# Shaping a nanobody against a green algal peptidylprolyl isomerase

The target is a peptidylprolyl isomerase from Chlorophyta. The site combines an aromatic patch, formed by strands and helices, with loops bearing hydrophobic and charged side chains.

Target sequence: MAPAPLVDITLLVAGNGKYYPKDGETVAVHYIMRRQDGTIIDNSYERAKPFTFGVSLGDVLPGWNEVVKQMSVGDKAECVLPPNLMYSAKGLPGLIEPNMNIHLEVELVSIQTSADTDQGNDKRRRNR

Starting nanobody: EVQLVESGGGLVQAGGSLRLSCVASGIKNLKLWMAWYRQPPGNERDWVATILLESKVYADSVKGRFTVSRDNAKNTLYLQMNSLEPEDTATYYCWDIRYEIWGQGTLVTVSS

Predicted structure:
């Protein structure tokens, strides 16, 4: 029995519904991160380059992993990430106050593997 | 063991530039959510700059003069300090939110 997800997402745009990131895979995302009042903290679309990270490899705060693992390639979703999955009681000086929920809009652009040869970004998912 | 090591401090004339480095060791393939602080002689630590993913924010006193950046392949955070003033004299520290650790600090002295 799979555990319930720690974060609920709301799907804004449906992707392929087929290829979902697994632990250890590298994903590329576009995102808009906002404070609770709606002000933008960071927006990857302004840079025209996706943000890449390894899923569950300690590359990012836990909330990111919880969200992308529920998304297929091409999905765009929004969610509210609680402080215990993000910046906690500590916050991030100058940007994020203590105990702030983070509002995230995220697009899963691609899933990449470390294997190069002839494989598409999604081949590892089929193997479990 | 997770460690942060600052370097690049030294004596510089007012108007000069320095680039500080903060190397994170003991952690593999880690992307850093980090901040720079400084402690002027006889004073408390003051926040200087924060980097979150690609966003950067600066204390008003250094805005326009200091730039934070990082090299993820080297697990290194940089602080480029331009147009230095005597008031920038301090021991500079990096700090990592995920591990709540400080480096040993690197002394910057700006002479008039």
């Amino acid at each position: 029995m799979a555990p319930a997800p720690l974060v609920d997402i709301t799907l804004l745009v449906a992707g392929n519904g087929k290829y979902y990131p697994k632990d250890g895979e590298t994903v590329a995302v576009h995102y808009i991160m906002r404070r609770q009042d709606g002000t933008i903290i960071d927006n990857s679309y302004e840079r025209a380059k996706p943000f890449t990270f390894g899923v569950s490899l300690g590359d990012v705060l836990p909330g990111w992993n919880e969200v992308v693992k529920q998304m297929s390639v091409g999905d765009k979703a929004e969610c509210v990430l609680p402080p215990n999955l993000m910046y906690s009681a500590k916050g991030l000086p100058g940007l994020i106050e203590p105990n702030m929920n983070i509002h995230l809009e995220v697009e899963l652009v691609s899933i990449q593997t470390s294997a190069d040869t002839d494989q598409g970004n999604d081949k590892r998912r089929r193997n479990r | 063991e997770v460690q942060l090591v600052e370097s690049g401090g030294g004596l510089v004339q007012a108007g000069g530039s320095l680039r500080l480095s903060c190397v994170a060791s003991g952690i593999k393939n880690l992307k850093l959510w980090m901040a720079w602080y400084r402690q002027p002689p006889g004073n408390e630590r003051d926040w200087v700059a924060t980097i979150l993913l690609e966003s950067k924010v600066y204390a008003d006193s250094v805005k326009g003069r200091f730039t934070v950046s990082r090299d993820n392949a080297k697990n290194t955070l940089y602080l480029q300090m331009n147009s230095l003033e005597p008031e920038d004299t301090a021991t500079y520290y990096c700090w990592d939110i995920r591990y709540e650790i400080w480096g040993q600090g690197t002394l910057v002295t700006v002479s008039s």

All structures and binding outcomes here come from computation rather than experiment. Numbering runs sequentially along each chain, without an antibody scheme, and CDR1 to CDR3 are the nanobody's binding loops. Each candidate is compared with its parent, the best design so far.

## p.Leu52Tyr/p.Ser55Ala/p.Arg98Ala

Binder Leu52 rests against target Tyr87, Leu92 and Leu95, Ser55 hydrogen-bonds to target Ile41 and Asp42, and Arg98 touches target Leu61. What if the first becomes tyrosine and the others alanine?

Predicted affinity decreases. Tyr52 reaches target Met33 and hydrogen-bonds to Tyr87, but the alanines give up the serine's bonds and the Leu61 contact. Any of the three could be responsible.

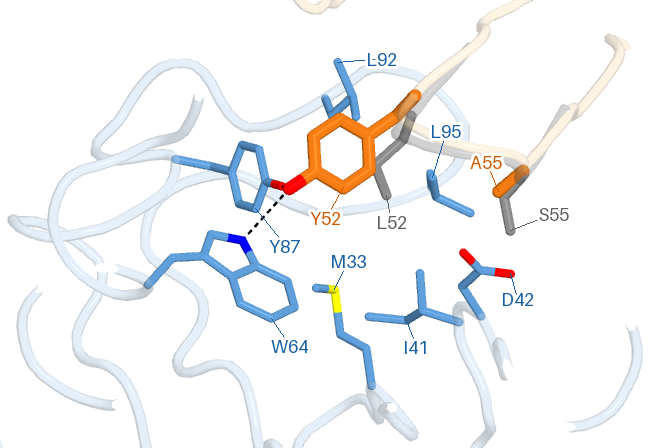
Binder p.Leu52Tyr/p.Ser55Ala near target Asp42 and Tyr87, with old side chains gray, new ones orange and target residues blue. Here and below, any dashes link polar atoms that lie close in one sampled model; the text goes by what most predictions agree on, which may be fewer bonds.

## p.Leu52Tyr/p.Ser55Ala/p.Glu100Lys

What if the same CDR2 pair accompanies a charge reversal at binder Glu100, which forms a salt bridge with target Lys90?

The combination is predicted to be severely damaging. No reliable binding arrangement emerges, though repulsion between the lysines may contribute.

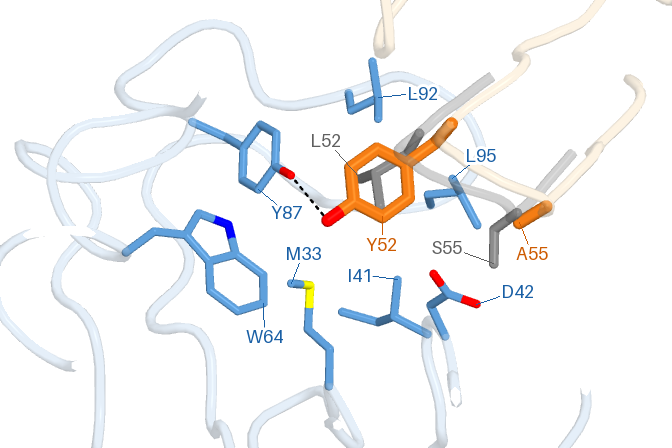
Binder p.Leu52Tyr/p.Ser55Ala near target Ile41, Asp42 and Tyr87.

## p.Glu54Gly

Binder Glu54 leans on target Arg47. What does removing its side chain do?

Predicted affinity increases, and this candidate becomes the parent. The Gly54 backbone hydrogen-bonds to target Asp42, suggesting that glycine's flexibility lets CDR2 settle closer.

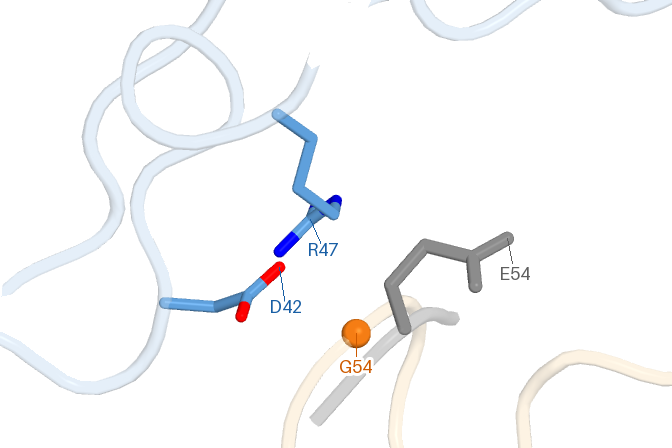
Binder p.Glu54Gly beside target Asp42 and Arg47.

## p.Leu53Gly/p.Ser55Asp/p.Arg98Asn

Binder Leu53 contacts target Tyr31 and Phe51, Ser55 bonds to target Ile41 and Asp42, and Arg98 lies along target Asp59 to Leu61. How do glycine, aspartate and asparagine compare?

They are predicted to impair binding greatly, leaving no dependable model of the complex. Plausibly, glycine uncovers the aromatic patch while aspartate repels Asp42.

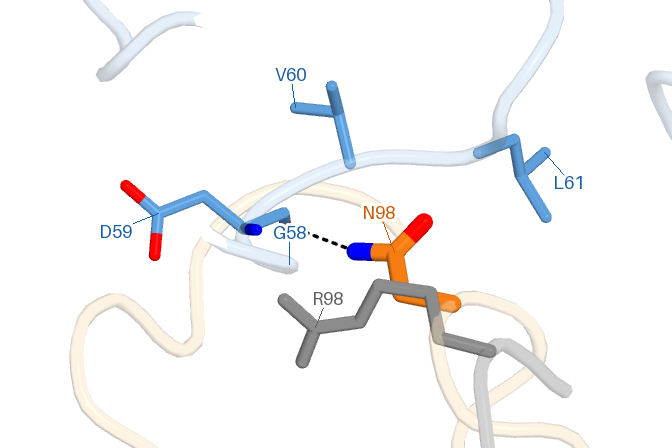
Binder p.Arg98Asn beside target Asp59, Val60 and Leu61.

## p.Leu52Met/p.Ser55Arg/p.Trp95Ile

Binder Leu52 nestles among hydrophobic target residues, Ser55 bonds to target Asp42, and Trp95 grazes the target's Lys90 loop. What follows from replacing all three?

Predicted affinity decreases. Met52 keeps target Leu92 and Leu95 but loses Ile41, Tyr87 and Ile96, which suggests a poorer fit. Arg55 touches Asp42 without bonding, and Ile95 makes no lasting contact.

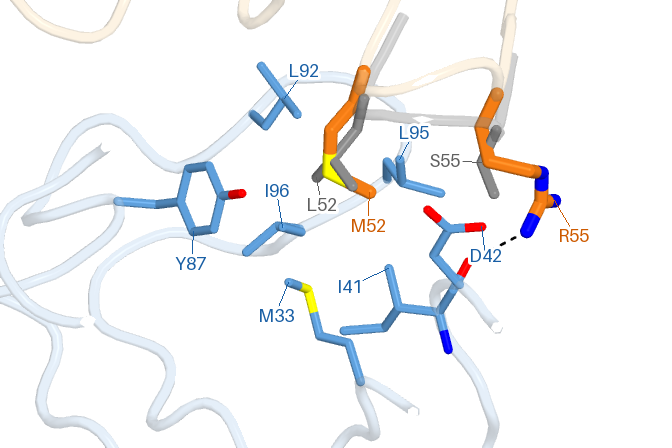
Binder p.Leu52Met/p.Ser55Arg among target Asp42, Tyr87 and Leu95.

## p.Leu32Tyr

Binder Leu32, in CDR1, touches target Phe51. Does an aromatic ring make a difference?

The substitution is predicted to be tolerated, without gain, so the parent stays. Tyr32 meets the same Phe51, apparently doing leucine's job.

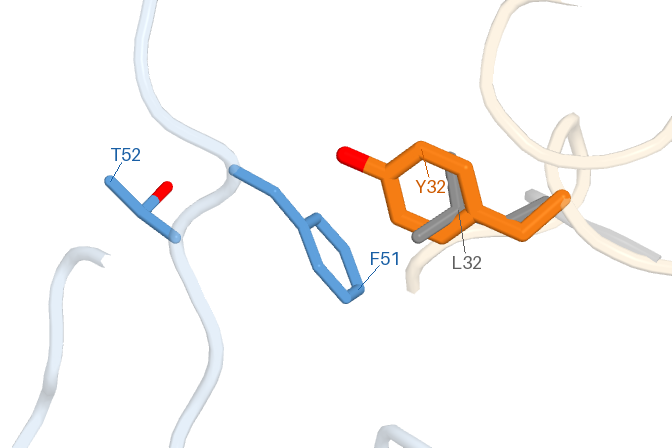
Binder p.Leu32Tyr beside target Phe51 and Thr52.

## p.Trp33Leu/p.Leu53Pro/p.Glu100Gln

Binder Trp33 contacts target Phe51, Val60, Trp64 and Tyr87, Leu53 covers target Tyr31 and Phe51, and Glu100 now only brushes target Lys90. How do leucine, proline and glutamine fare?

Predicted affinity decreases sharply, and the binder cannot be placed reliably. Proline may distort CDR2, but no contacts are available to support that.

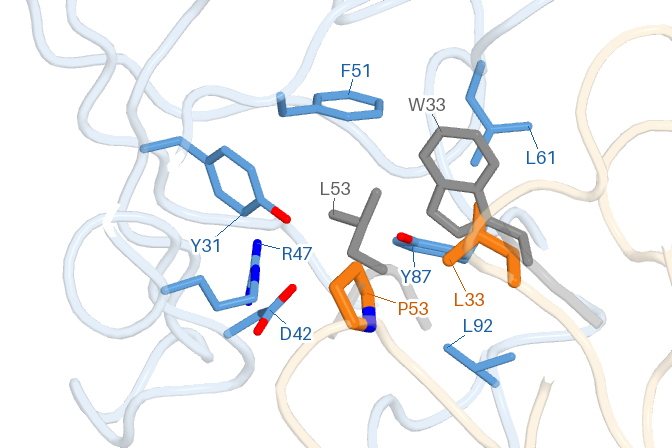
Binder p.Trp33Leu/p.Leu53Pro near target Tyr31, Phe51 and Tyr87.

## p.Leu30Ile/p.Trp33Pro/p.Leu53Ile

Binder Trp33 and Leu53 share the aromatic patch, while Leu30 has no steady partner. What if proline replaces the tryptophan and both leucines become isoleucine?

This set is predicted to be advantageous and is carried forward. Pro33 meets target Tyr87 and Leu92, Ile53 keeps target Tyr31 and Phe51, and Ile30 stays free. Binder Lys31 gains a bond to the target's Thr52 backbone, and Leu32 shifts to target Asp59 and Val60, so CDR1 may be better seated.

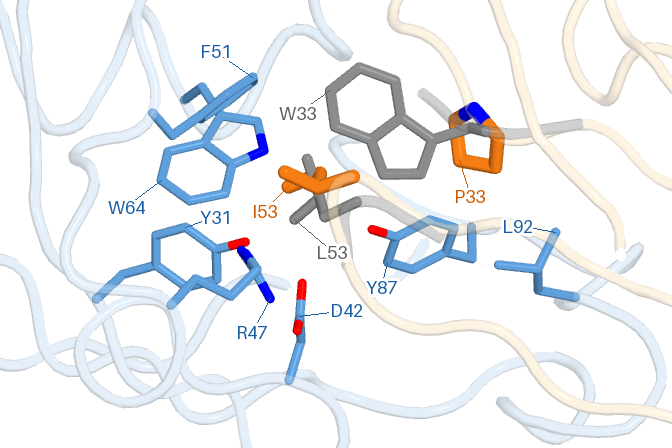
Binder p.Trp33Pro/p.Leu53Ile near target Phe51, Tyr87 and Leu92.

## p.Leu52Tyr

Binder Leu52 still touches target Tyr87, Leu92 and Leu95. What does tyrosine do on its own?

It is predicted to impair binding. Tyr52 hydrogen-bonds to target Trp64 but loses Leu95, and the bond probably cannot repay the cost of accommodating a larger, more polar group.

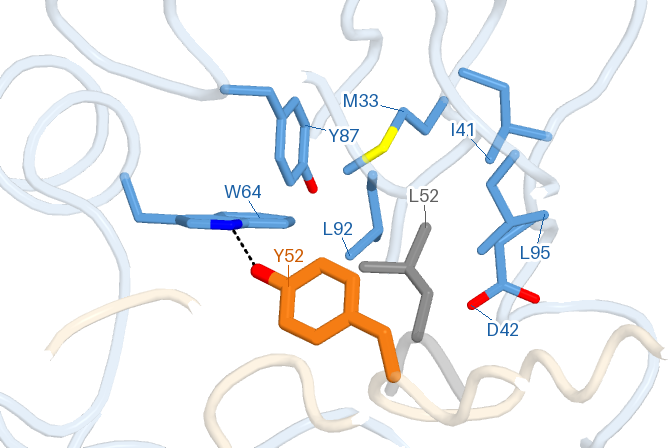
Binder p.Leu52Tyr among target Trp64, Tyr87 and Leu95.

## p.Ser55Leu

Binder Ser55 hydrogen-bonds to target Asp42 and the Ile41 backbone. What happens with a side chain that cannot?

Predicted affinity is essentially unchanged, and the parent is kept. Leu55 lies against target Asp42 and Leu95, so packing may compensate for the missing bonds.

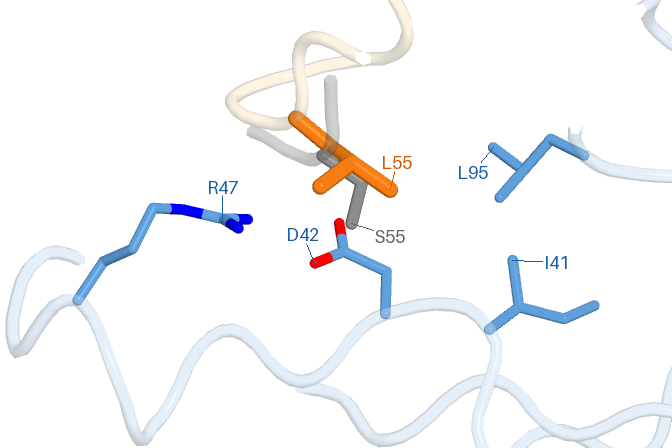
Binder p.Ser55Leu beside target Ile41, Asp42 and Leu95.

## p.Thr50Met/p.Trp95Phe/p.Ile97Phe

Binder Thr50 hydrogen-bonds to the backbone of target Pro93, Trp95 touches that proline, and Ile97 meets target Tyr87. Do methionine and two phenylalanines suit this surface?

They are predicted to be very damaging. Met50 keeps a contact with target Leu92 but lacks the bond, Phe95 disengages, and Phe97 moves to target Gly91 and Leu92. Added bulk may displace the binder from this loop.

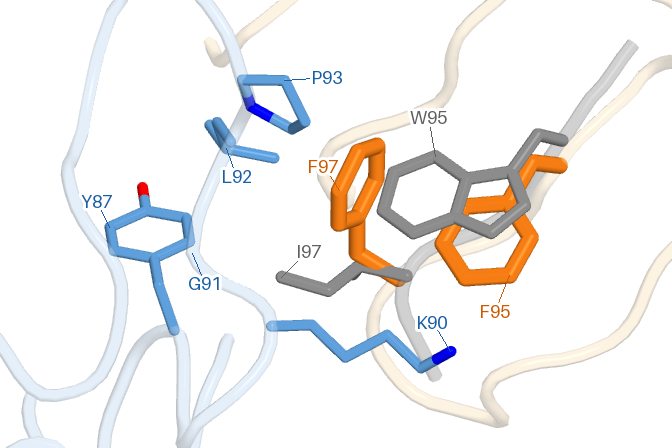
Binder p.Trp95Phe/p.Ile97Phe near target Tyr87, Leu92 and Pro93.

## p.Leu32Ile/p.Ser55Phe/p.Val57Pro

Binder Leu32 spans target Asp59 to Leu61, Ser55 bonds to target Ile41 and Asp42, and Val57 touches target Gly94 and Leu95. What do isoleucine, phenylalanine and proline bring?

Predicted affinity decreases steeply. Ile32 retains only target Val60, Pro57 retains only Leu95, and Phe55 packs without bonding. Binder Thr50 also loses its bond to target Pro93, perhaps because proline distorts CDR2.

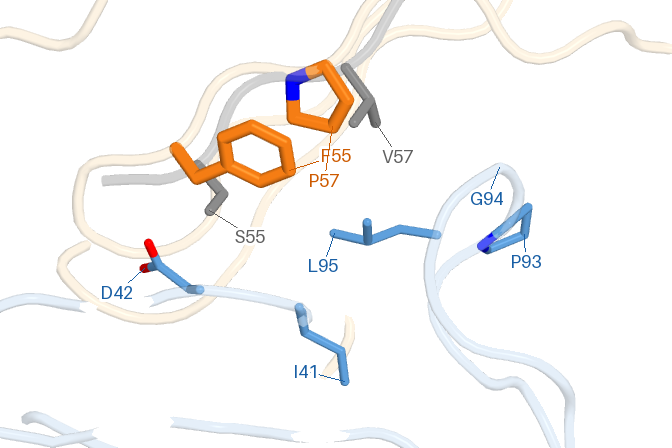
Binder p.Ser55Phe/p.Val57Pro near target Asp42, Gly94 and Leu95.

## p.Lys28Arg/p.Leu32Tyr/p.Val57Ala

Binder Lys28 has no stable partner, Leu32 lines the target's Asp59 loop, and Val57 faces target Gly94 and Leu95. How about arginine, tyrosine and alanine?

Together they are predicted to improve binding, giving a new parent. Arg28 touches target Leu57 and forms a salt bridge with Asp59, while Tyr32 and Ala57 largely preserve existing contacts. The bridge is a plausible cause, though it is not tested alone.

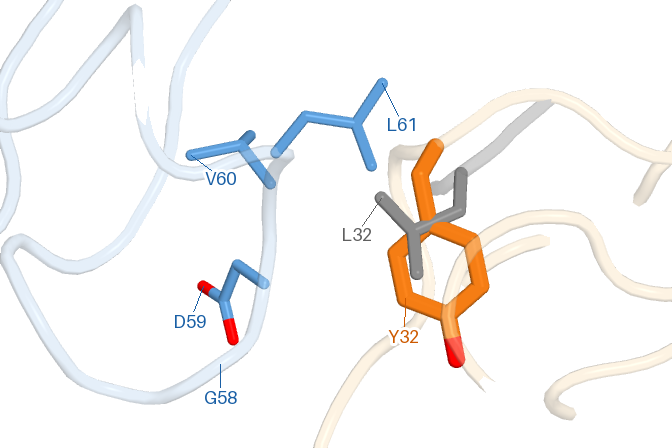
Binder p.Leu32Tyr beside target Asp59 and Leu61.

## p.Leu52Tyr

Binder Leu52 now contacts target Asp42, Tyr87 and Leu95. Does tyrosine behave differently in this setting?

Again, predicted affinity decreases. Tyr52 adds target Met33, Leu92 and a bond to Tyr87, but binder Ile53 loses target Trp64 and Ser55 loses its backbone bond to Asp42. The ring seems to gain contacts at its neighbors' expense.

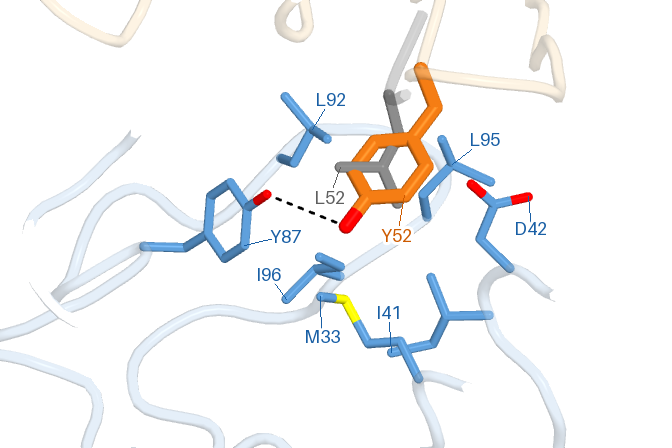
Binder p.Leu52Tyr among target Met33, Asp42 and Tyr87.

## p.Leu52Tyr/p.Lys56Thr/p.Arg98Ala

Binder Lys56 skims target Leu95, while Arg98 touches target Leu61 and bonds to the Gly58 backbone. What if both shrink alongside the same tyrosine substitution?

The result is predicted to be strongly damaging. Tyr52 bonds to target Trp64 and Tyr87, with the same neighboring losses, and Thr56 remains peripheral. Ala98 hardly reaches Leu61, which may explain the deeper drop.

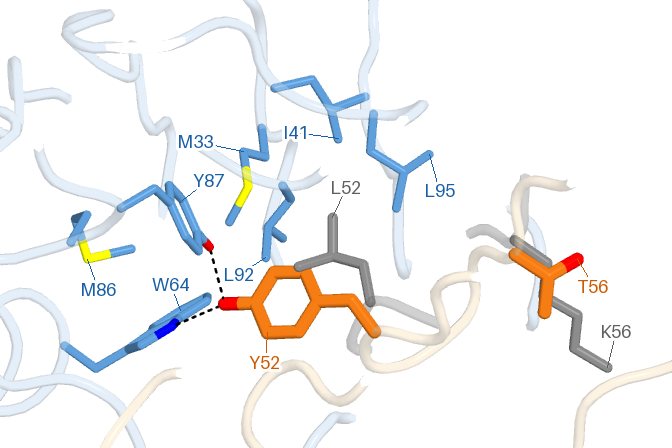
Binder p.Leu52Tyr/p.Lys56Thr near target Trp64, Tyr87 and Leu95.

## p.Arg28Lys/p.Asn29Leu/p.Lys31Gly

Binder Arg28 holds target Leu57 and Asp59, Asn29 brushes that loop, and Lys31 engages target Phe51, Thr52 and Asp59. How does CDR1 respond to lysine, leucine and glycine?

Predicted affinity decreases. Lys28 keeps the salt bridge but not Leu57, Leu29 has no steady contact, and Gly31 forms none of lysine's hydrogen bonds. These losses probably loosen CDR1.

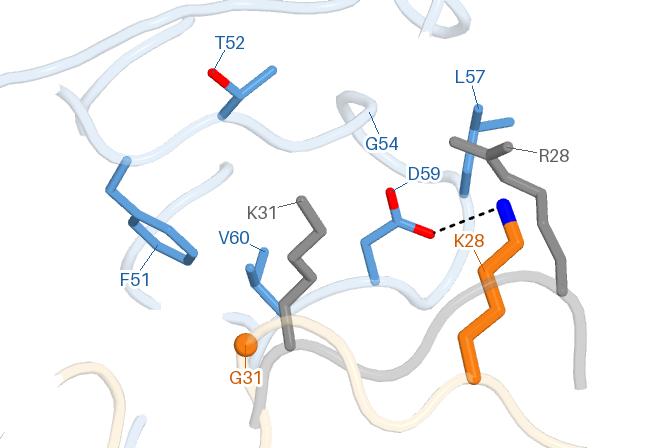
Binder p.Arg28Lys/p.Lys31Gly near target Thr52, Leu57 and Asp59.

## p.Ile30Trp/p.Tyr32Leu/p.Trp95Lys

Binder Ile30 grazes target Asp59, Tyr32 contacts target Asp59 and Leu61, and Trp95 skims target Gly91 and Leu92. Do changes of size and charge matter here?

They are predicted to be tolerated, with no advantage, so the parent remains. Leu32 rests on target Val60 and Leu61, while Trp30 and Lys95 make no lasting contact, suggesting that those two positions contribute little.

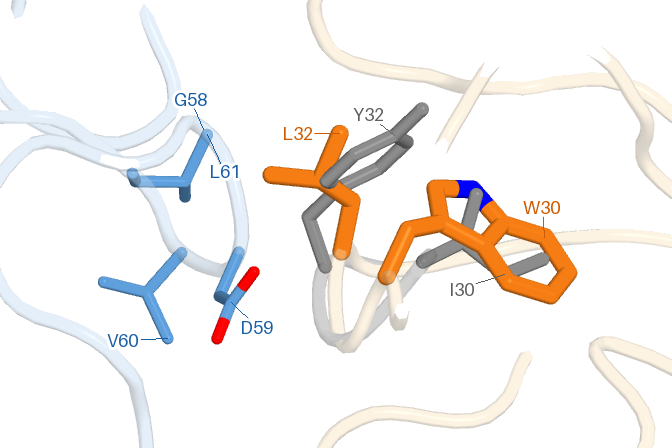
Binder p.Ile30Trp/p.Tyr32Leu beside target Asp59, Val60 and Leu61.

## p.Leu52Phe/p.Ala57Val/p.Arg98Phe

Binder Leu52 adjoins target Asp42 and Tyr87, Ala57 meets target Gly94 and Leu95, and Arg98 holds target Gly58 and Leu61. What does a more hydrophobic trio do?

It is predicted to impair binding severely. Phe52 contacts more of the target and Val57 keeps alanine's partners, but Phe98 and binder Ser55 lose their hydrogen bonds. Crowding at position 52 and removal of the arginine may both contribute.

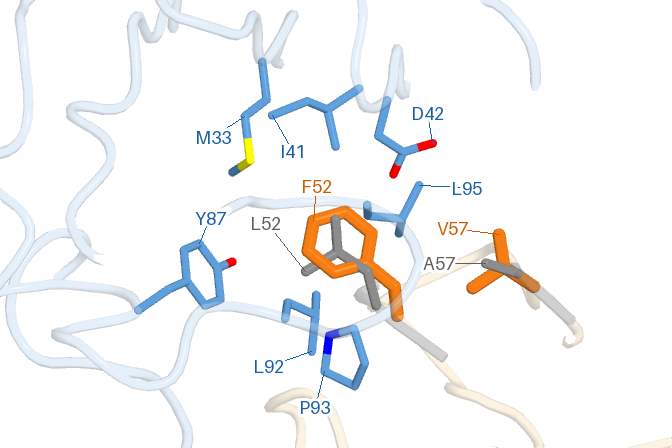
Binder p.Leu52Phe/p.Ala57Val among target Asp42, Tyr87 and Leu95.

## What the predictions favor

The best design carries p.Lys28Arg/p.Leu30Ile/p.Leu32Tyr/p.Trp33Pro/p.Leu53Ile/p.Glu54Gly/p.Val57Ala and is predicted to bind far better than the starting nanobody.

Its sequence: EVQLVESGGGLVQAGGSLRLSCVASGIRNIKYPMAWYRQPPGNERDWVATILIGSKAYADSVKGRFTVSRDNAKNTLYLQMNSLEPEDTATYYCWDIRYEIWGQGTLVTVSS

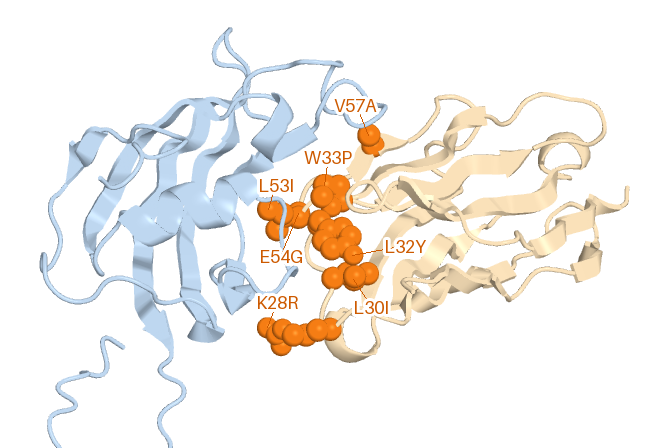
The final complex, with the target pale blue, the binder pale orange and side chains that differ from the start as orange spheres.

In the binder's CDR2, the predictions favor medium-sized aliphatic side chains: Leu52 against target Tyr87 and Leu95, and Ile53 against target Tyr31, Phe51 and Trp64. Around them, flexible Gly54 bonds to target Asp42 and small, polar Thr50 to the target's Pro93 backbone. Position 55 accepts serine or leucine.

Along the target's Leu57 to Leu61 loop, they favor the binder's long, basic Arg28, Lys31 and Arg98, although none is tested alone. Binder Pro33, Trp47, Ala57 and Ile97 supply nonpolar contacts, Glu100 faces target Lys90, and position 32 takes leucine or tyrosine.

The clearest thing to avoid is an aromatic ring at binder position 52, where predicted affinity falls even when contacts are added. Combined substitutions also argue, less directly, against glycine or proline at 53, proline at 57, extra bulk at 50 and 97, a positive charge at 100, and removing Lys31 or Arg98.